Target, a DUF4258 domain-containing protein from Bacillota: MWLENGTDTAGLNHIITEHADDFLNKGITQEQIPDYVMNALENGKIVGYQGRGTGRPIYEFTYNGEIHKVAITVGNNGFIVGANPK

Starting binder: DKKKRIKRFYKNFLKALAKAAEESESIRETVVKMFKYFVERLGRKRRLSPRLAKIAENIRKALENEPEAFIADPKALTKVIKEAAEALEEEEEE

This is the structural model for those sequences.
């Protein structure tokens, strides 16, 4: 088992069903989410942490000419758990 | 440190896509769109080997020309996702 914070469906399915509206409110469609996350990881800097313990890193980066913040965990089950736009 | 985060993201993302491809037809439509977007981004990278660039372009064409075939066939979709993951592992030897 390499899932850290849930079941096998907590990753991609969770983002699709639970967080898609959050991304859409920031102008990011479901199909753009991988590009958004890749930009955060490649070009962003960690400006804080969200949640308990060590927390989930919050990345600040520029996307489409605007400043964005997103909390991303890149762990055993992929990037998907906790990719919340801030 | 940045290279390690990006390597981990690529590998774990493709593994998650392959797993999601087996779950349901509705999820496969999203998987196909995400995977196509990923291979298009991969193909734009300047330091991509000619071999990986060709693999990425072949996959991109297949997804563009026959997306319904991959939506309907989880084994075919999983196979190309895993092929991309294997090619990326070869590219990232350091």
């Amino acid at each position: 088992m390499w899932l850290e914070n849930g079941t096998d469906t907590a990753g991609l399915n969770h983002i699709i069903t639970e967080h898609a509206d959050d991304f859409l409110n920031k102008g990011i469609t479901q199909e753009q989410i991988p590009d958004y996350v890749m930009n955060a990881l490649e070009n962003g800097k960690i400006v804080g942490y969200q949640g308990r313990g060590t927390g989930r890193p919050i990345y600040e980066f520029t996307y489409n000419g605007e400043i964005h913040k997103v909390a991303i965990t890149v762990g055993n089950n992929g990037f998907i758990v906790g990719a919340n736009p801030k | 440190d940045k290279k390690k985060r990006i390597k981990r993201f690529y590998k774990n993302f493709l593994k998650a896509l392959a797993k999601a491809a087996e779950e349901s037809e509705s999820i496969r439509e999203t998987v196909v769109k995400m995977f196509k977007y990923f291979v298009e981004r991969l193909g734009r990278k300047r330091r991509l080997s000619p071999r990986l660039a060709k693999i990425a372009e072949n996959i991109r064409k297949a997804l563009e020309n026959e997306p319904e075939a991959f939506i309907a066939d989880p084994k075919a979709l999983t196979k190309v996702i895993k092929e991309a993951a294997e090619a990326l592992e070869e590219e990232e030897e350091e």

All structures and binding outcomes here were computed, and however plausible, none was measured.

## Design 1

K15->T + E23->F left predicted binding about the same. On the binder's first helix, neither K15 nor T15 kept a lasting hold on the target, and F23 lost only the faint contact of E23 with target N13. The starting binder remained the working design.

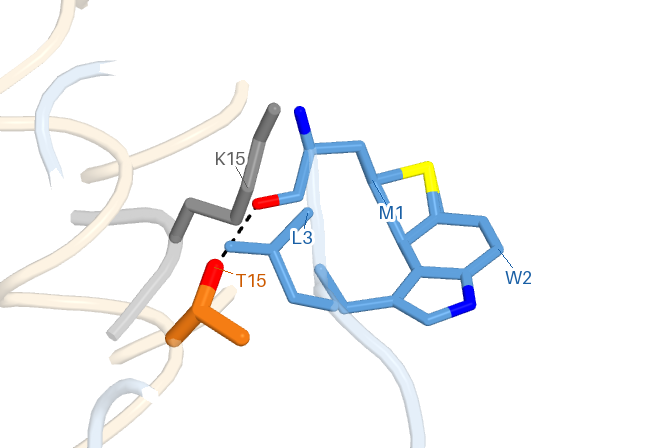
K15->T near target M1, W2 and L3, with the old side chain gray, the new one orange and target residues blue. Only one of the repeated predictions is pictured each time, with dashes for its possible hydrogen bonds; the text goes by what most predictions agree on, which may be fewer bonds.

## Design 2

K2->R + T30->Y gave a poorer predicted binder and was dropped. Binder K2 had rested against target E42 and hydrogen-bonded to its backbone, while T30, on helix 2, had grazed target Q30. The variant could not be placed reliably, leaving the cause unclear.

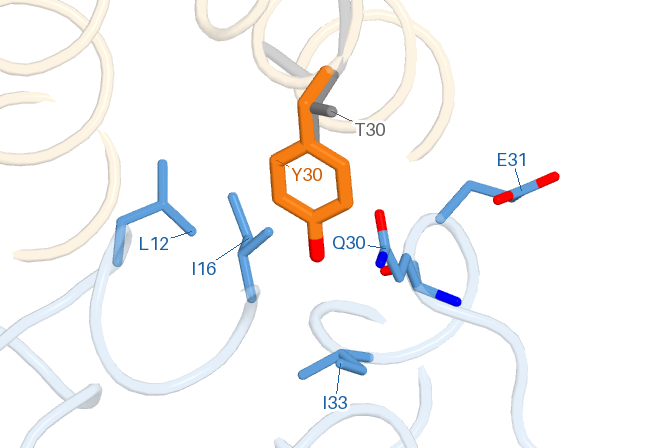
T30->Y laid onto the earlier design's pose, with target L12, I16, Q30, E31 and I33.

## Design 3

F13->M made a far better predicted binder, which became the working design. On helix 1, F13 had lain against target P34 and F79, whereas M13 met P34, V37 and M38. The pose shifted, bringing binder F9 against target V74, and binder N12 and K15 against target F79. Flexible methionine probably fitted this nonpolar patch better than a rigid ring.

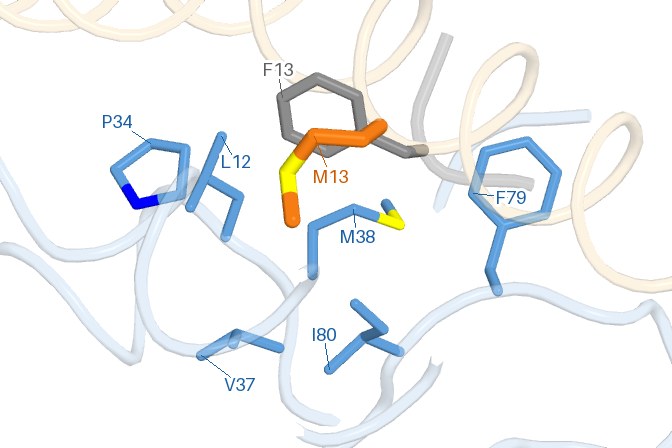
F13->M among target L12, P34, V37, M38, F79 and I80.

## Design 4

With A16->L + Y37->E + R41->Y, the design was a much poorer predicted binder and was discarded. Binder L16 reached target F79. On helix 2, E37 lost the tyrosine's hydrogen bond to target Q32 and put a negative charge near target D35. Y41 hydrogen-bonded to target E42 but gave up the arginine's salt bridges to D35 and E42. Making the binder more negative beside these acids plausibly hurt, though no replacement was isolated.

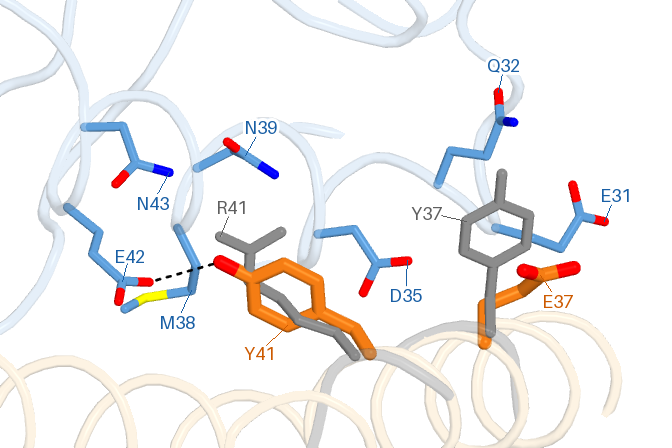
R41->Y and Y37->E with target E31, Q32, D35, M38, N39, E42 and N43.

## Design 5

I27->K + T30->V produced a far poorer predicted binder and was not kept. On helix 2, I27 had brushed target N13 and I16, but K27 found no stable partner. Position 30 traded a light contact with target Q30 for equally light ones with M1 and L3. Binder Y37 also lost its hydrogen bond to target Q32 and its contact with D35, suggesting that the helix sat differently.

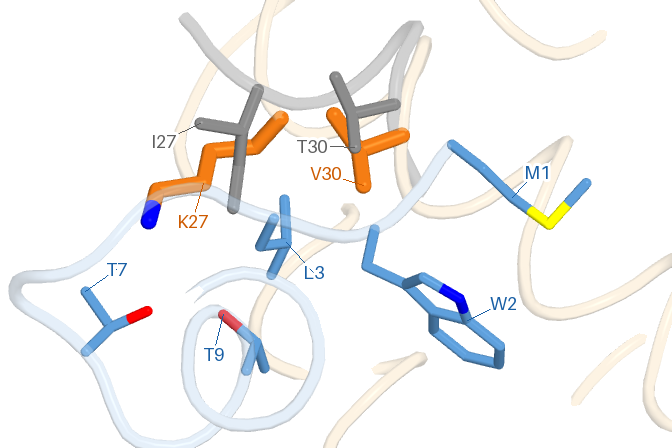
T30->V and I27->K, with the old binder laid onto the new pose, near target M1, W2, L3, T7 and T9.

## Design 6

F9->V + A20->I + F38->M yielded a much better predicted binder, and all three entered the working design. Where A20 had made no lasting contact, I20 reached from helix 1 to target T9, L12 and N13. Binder V9 kept target M38 but let go of L41 and V74, and binder M38 kept target P34 and D35 but not M38. Binder I6 gained target L41, and binder A16 gained target F79. Removing two rings while extending position 20 may have let the helices settle better, but the credit could not be divided.

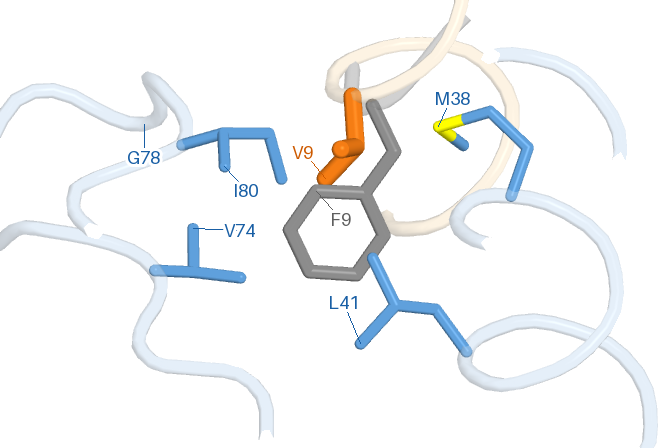
F9->V beside target M38, L41, V74, G78 and I80.

## Design 7

L17->K was a far poorer predicted binder and was set aside. L17, on helix 1, had nestled against target L12 and P34, and the lysine variant had no dependable modelled placement. A charge was probably costly against these nonpolar side chains.

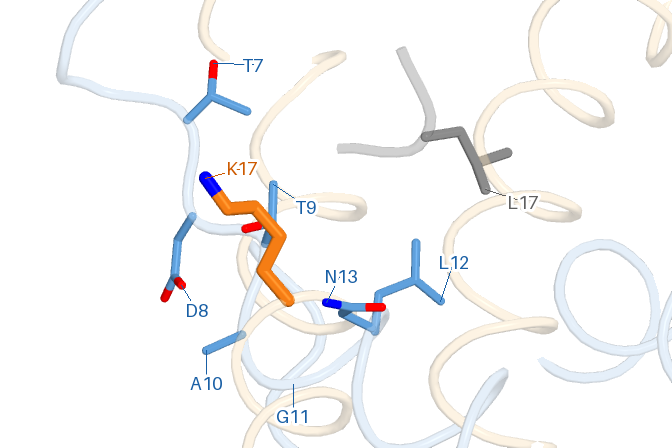
L17->K laid onto the earlier design's pose, with target T7, D8, T9, A10, G11, L12 and N13.

## Design 8

K2->R + L17->K + E22->L also gave a much poorer predicted binder and was dropped. Binder K2 had hydrogen-bonded to the backbone of target E42, and binder E22 had skimmed target M1 and L3. The new pose was too uncertain to interpret. Since L17->K alone had caused a large loss, little could be learned about the other replacements.

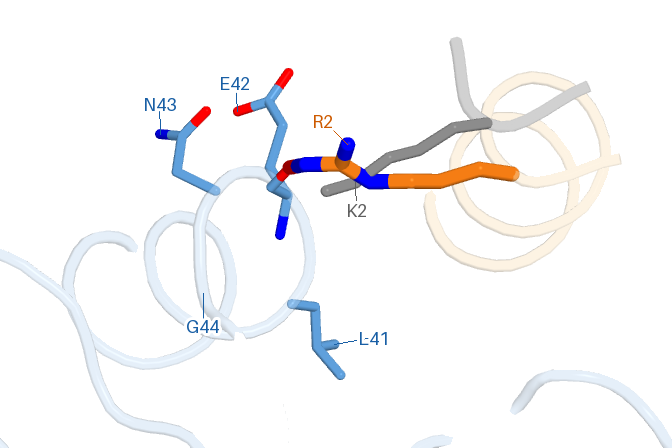
K2->R near target L41, E42, N43 and G44.

## Design 9

E23->K made a poorer predicted binder, so the working design stood. This helix 1 position merely exchanged a glancing contact with target T9 for one with N13, which did not explain the result. Elsewhere, binder K15 and A18 lost target W2, and binder L17 lost target P34, hinting at an indirect effect.

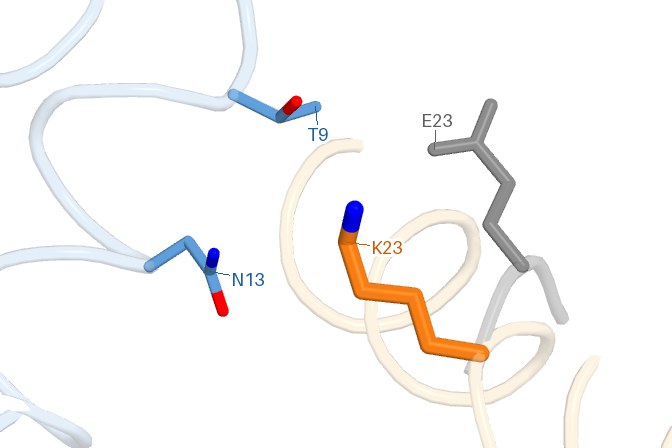
E23->K beside target T9 and N13.

## Design 10

R5->F + K54->R gave a better predicted binder and became the working design. On helix 1, R5 had only grazed target V74, whereas F5 lay against it. Position 54, on helix 3, stayed clear of the target with either residue. The nonpolar contact was the likelier source of the gain, though it was not isolated. Hydrogen bonds from binder Y10 to target E42 and from binder K45 to target N39 were lost.

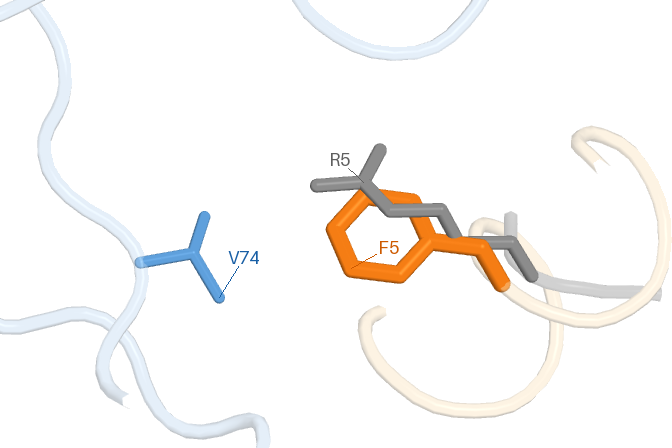
R5->F next to target V74.

## Design 11

On its own, I27->K was a poorer predicted binder and was not retained. Binder I27 now sat against target I16, while K27 only skirted N13, I16 and T17. Binder M13, A16 and L17 also lost target V37, F79 and P34, respectively. Lysine seemed a weak substitute in this nonpolar pairing, consistent with design 5.

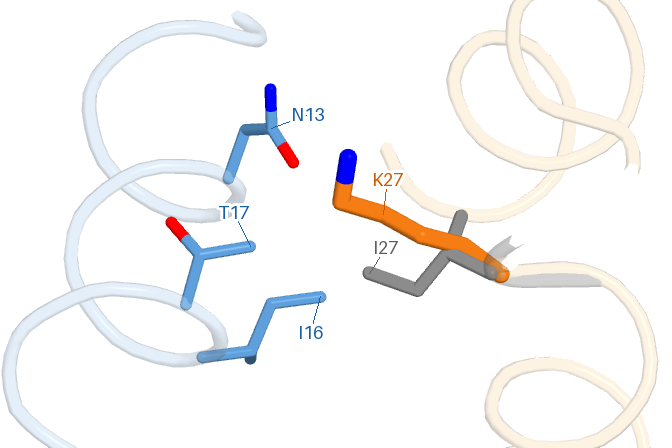
I27->K with target N13, I16 and T17.

## Design 12

A16->E resulted in a poorer predicted binder and was discarded. On helix 1, A16 had fitted against target T9 and F79, while E16 met L12 and F79. Binder K15, L17 and A18 lost target W2, P34 and L3, respectively. The longer, charged side chain probably suited this nonpolar spot badly and displaced its neighbors.

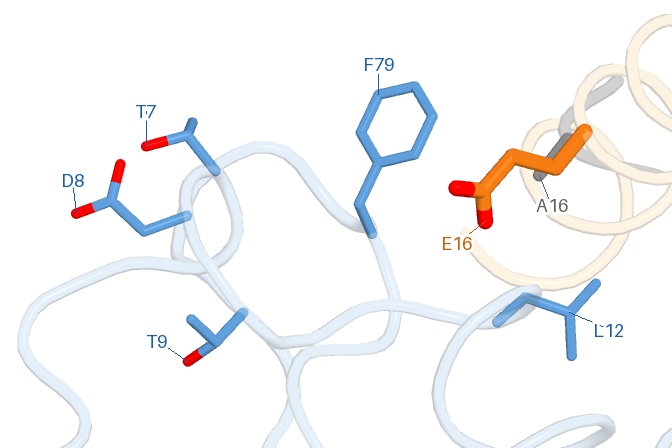
A16->E among target T7, D8, T9, L12 and F79.

## Design 13

A16->E + Y37->L was likewise a poorer predicted binder and was dropped. Binder E16 behaved as before. Binder L37 met target E31 and Q32 but lost the contact with D35 and, lacking a hydroxyl, the hydrogen bond to Q32. It did not rescue A16->E, and its own effect remained uncertain.

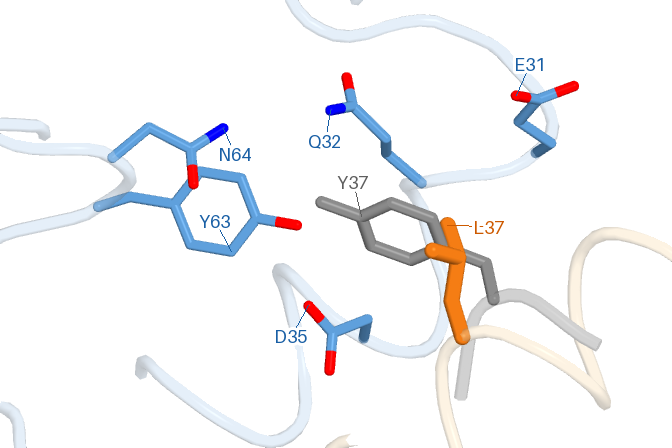
Y37->L near target E31, Q32, D35, Y63 and N64.

## Design 14

M13->V gave a poorer predicted binder, and methionine stayed. Binder M13 had been seated against target L12, P34, V37 and M38, but V13 made only marginal contacts with L12, P34, M38 and I80. Binder A16 also lost target F79. With phenylalanine and valine both inferior, the site appeared to need reach and flexibility together.

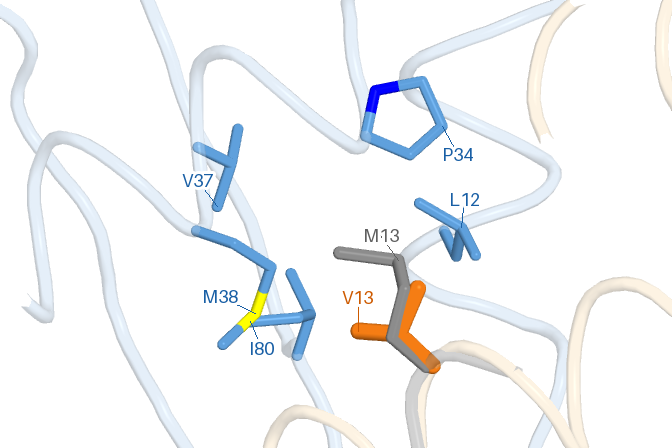
M13->V among target L12, P34, V37, M38 and I80.

## Design 15

With K82->E + L88->V, both on helix 5, the design was a poorer predicted binder and was not kept. K82 had lain against target W2, a contact E82 lacked, while neither L88 nor V88 engaged the target. Binder K15 lost W2 as well. Lysine's longer hydrocarbon stem may have suited the tryptophan ring, though position 88 could also have mattered.

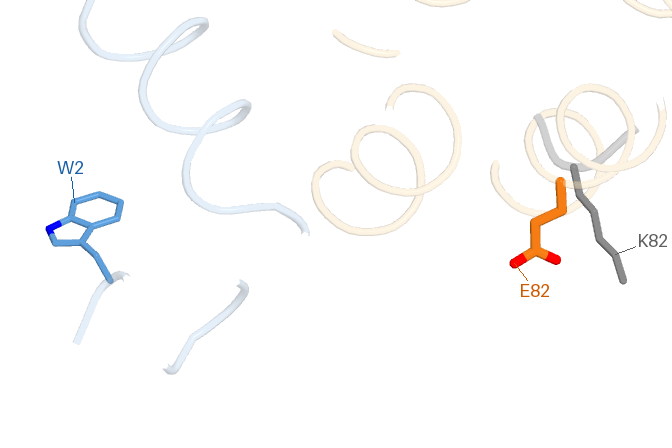
K82->E beside target W2.

## Design 16

A16->M + K82->M made a poorer predicted binder and was set aside. Binder M16 added target D8 and L12 to the alanine's partners, but M82 lost target W2, and binder K2 came away from target E42. Extra bulk at position 16 may have shifted the helix, though either replacement could have been responsible.

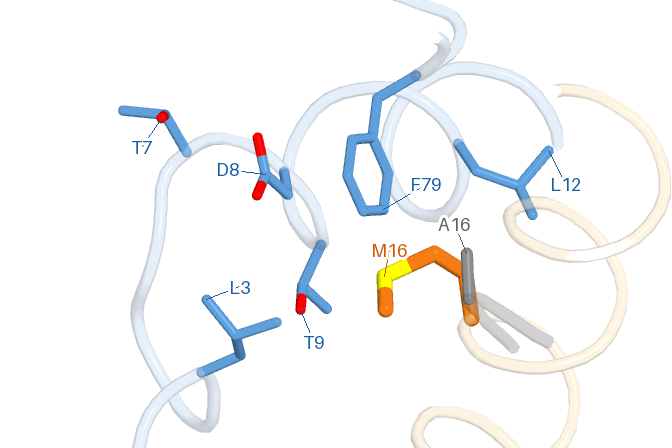
A16->M with target L3, T7, D8, T9, L12 and F79.

## Design 17

A16->Y + K82->F was a far poorer predicted binder and was discarded. Binder Y16 met target T9, L12, N13 and I16 and hydrogen-bonded to N13, but left F79. Binder F82 missed target W2, and binder K2 again lost target E42. The new contacts apparently did not offset these losses, and neither replacement could be singled out.

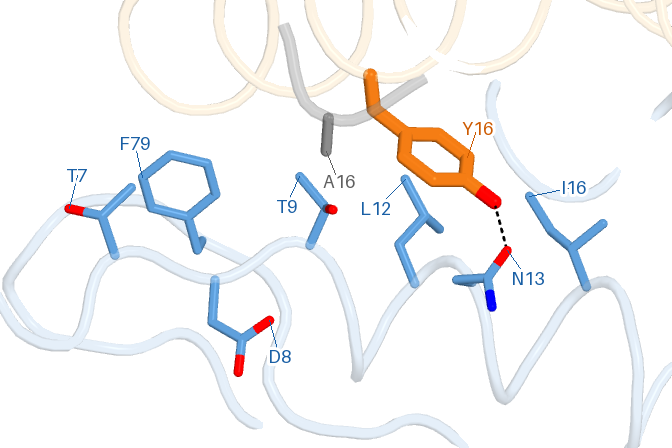
A16->Y with target T7, D8, T9, L12, N13, I16 and F79.

## The final design

Design 10 was the best overall and a far better predicted binder than the start, with a confidently modelled interface. It carried R5->F + F9->V + F13->M + A20->I + F38->M + K54->R.

Final binder: DKKKFIKRVYKNMLKALAKIAEESESIRETVVKMFKYMVERLGRKRRLSPRLARIAENIRKALENEPEAFIADPKALTKVIKEAAEALEEEEEE

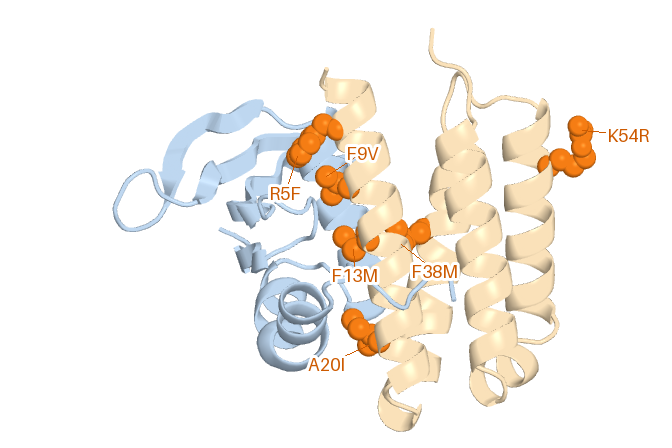
The whole final complex, with the target pale blue, the binder pale orange and side chains that differ from the start as orange spheres.

The predictions favored a nonpolar face on binder helix 1. The clearest preferences were flexible M13 against target L12, P34, V37 and M38, leucine at 17 against target L12 and P34, and small A16 against target T9 and F79. Binder F5 on target V74, V9 on target M38 and I20 on target T9, L12 and N13 extended this face, although each arrived with other replacements.

On helix 2, they favored nonpolar I27 against target I16, with binder M38 beside target P34 and D35. Less certainly, they favored keeping binder Y37 to hydrogen-bond with target Q32, R41 to pair with target D35, K2 beside target E42, and K82 against target W2.

The predictions disfavored lysine at binder positions 17, 23 and 27, glutamate at 16, and phenylalanine or valine at 13. Every design that enlarged position 16 or put an acid near target D35 was also a poorer predicted binder, even when it made new contacts.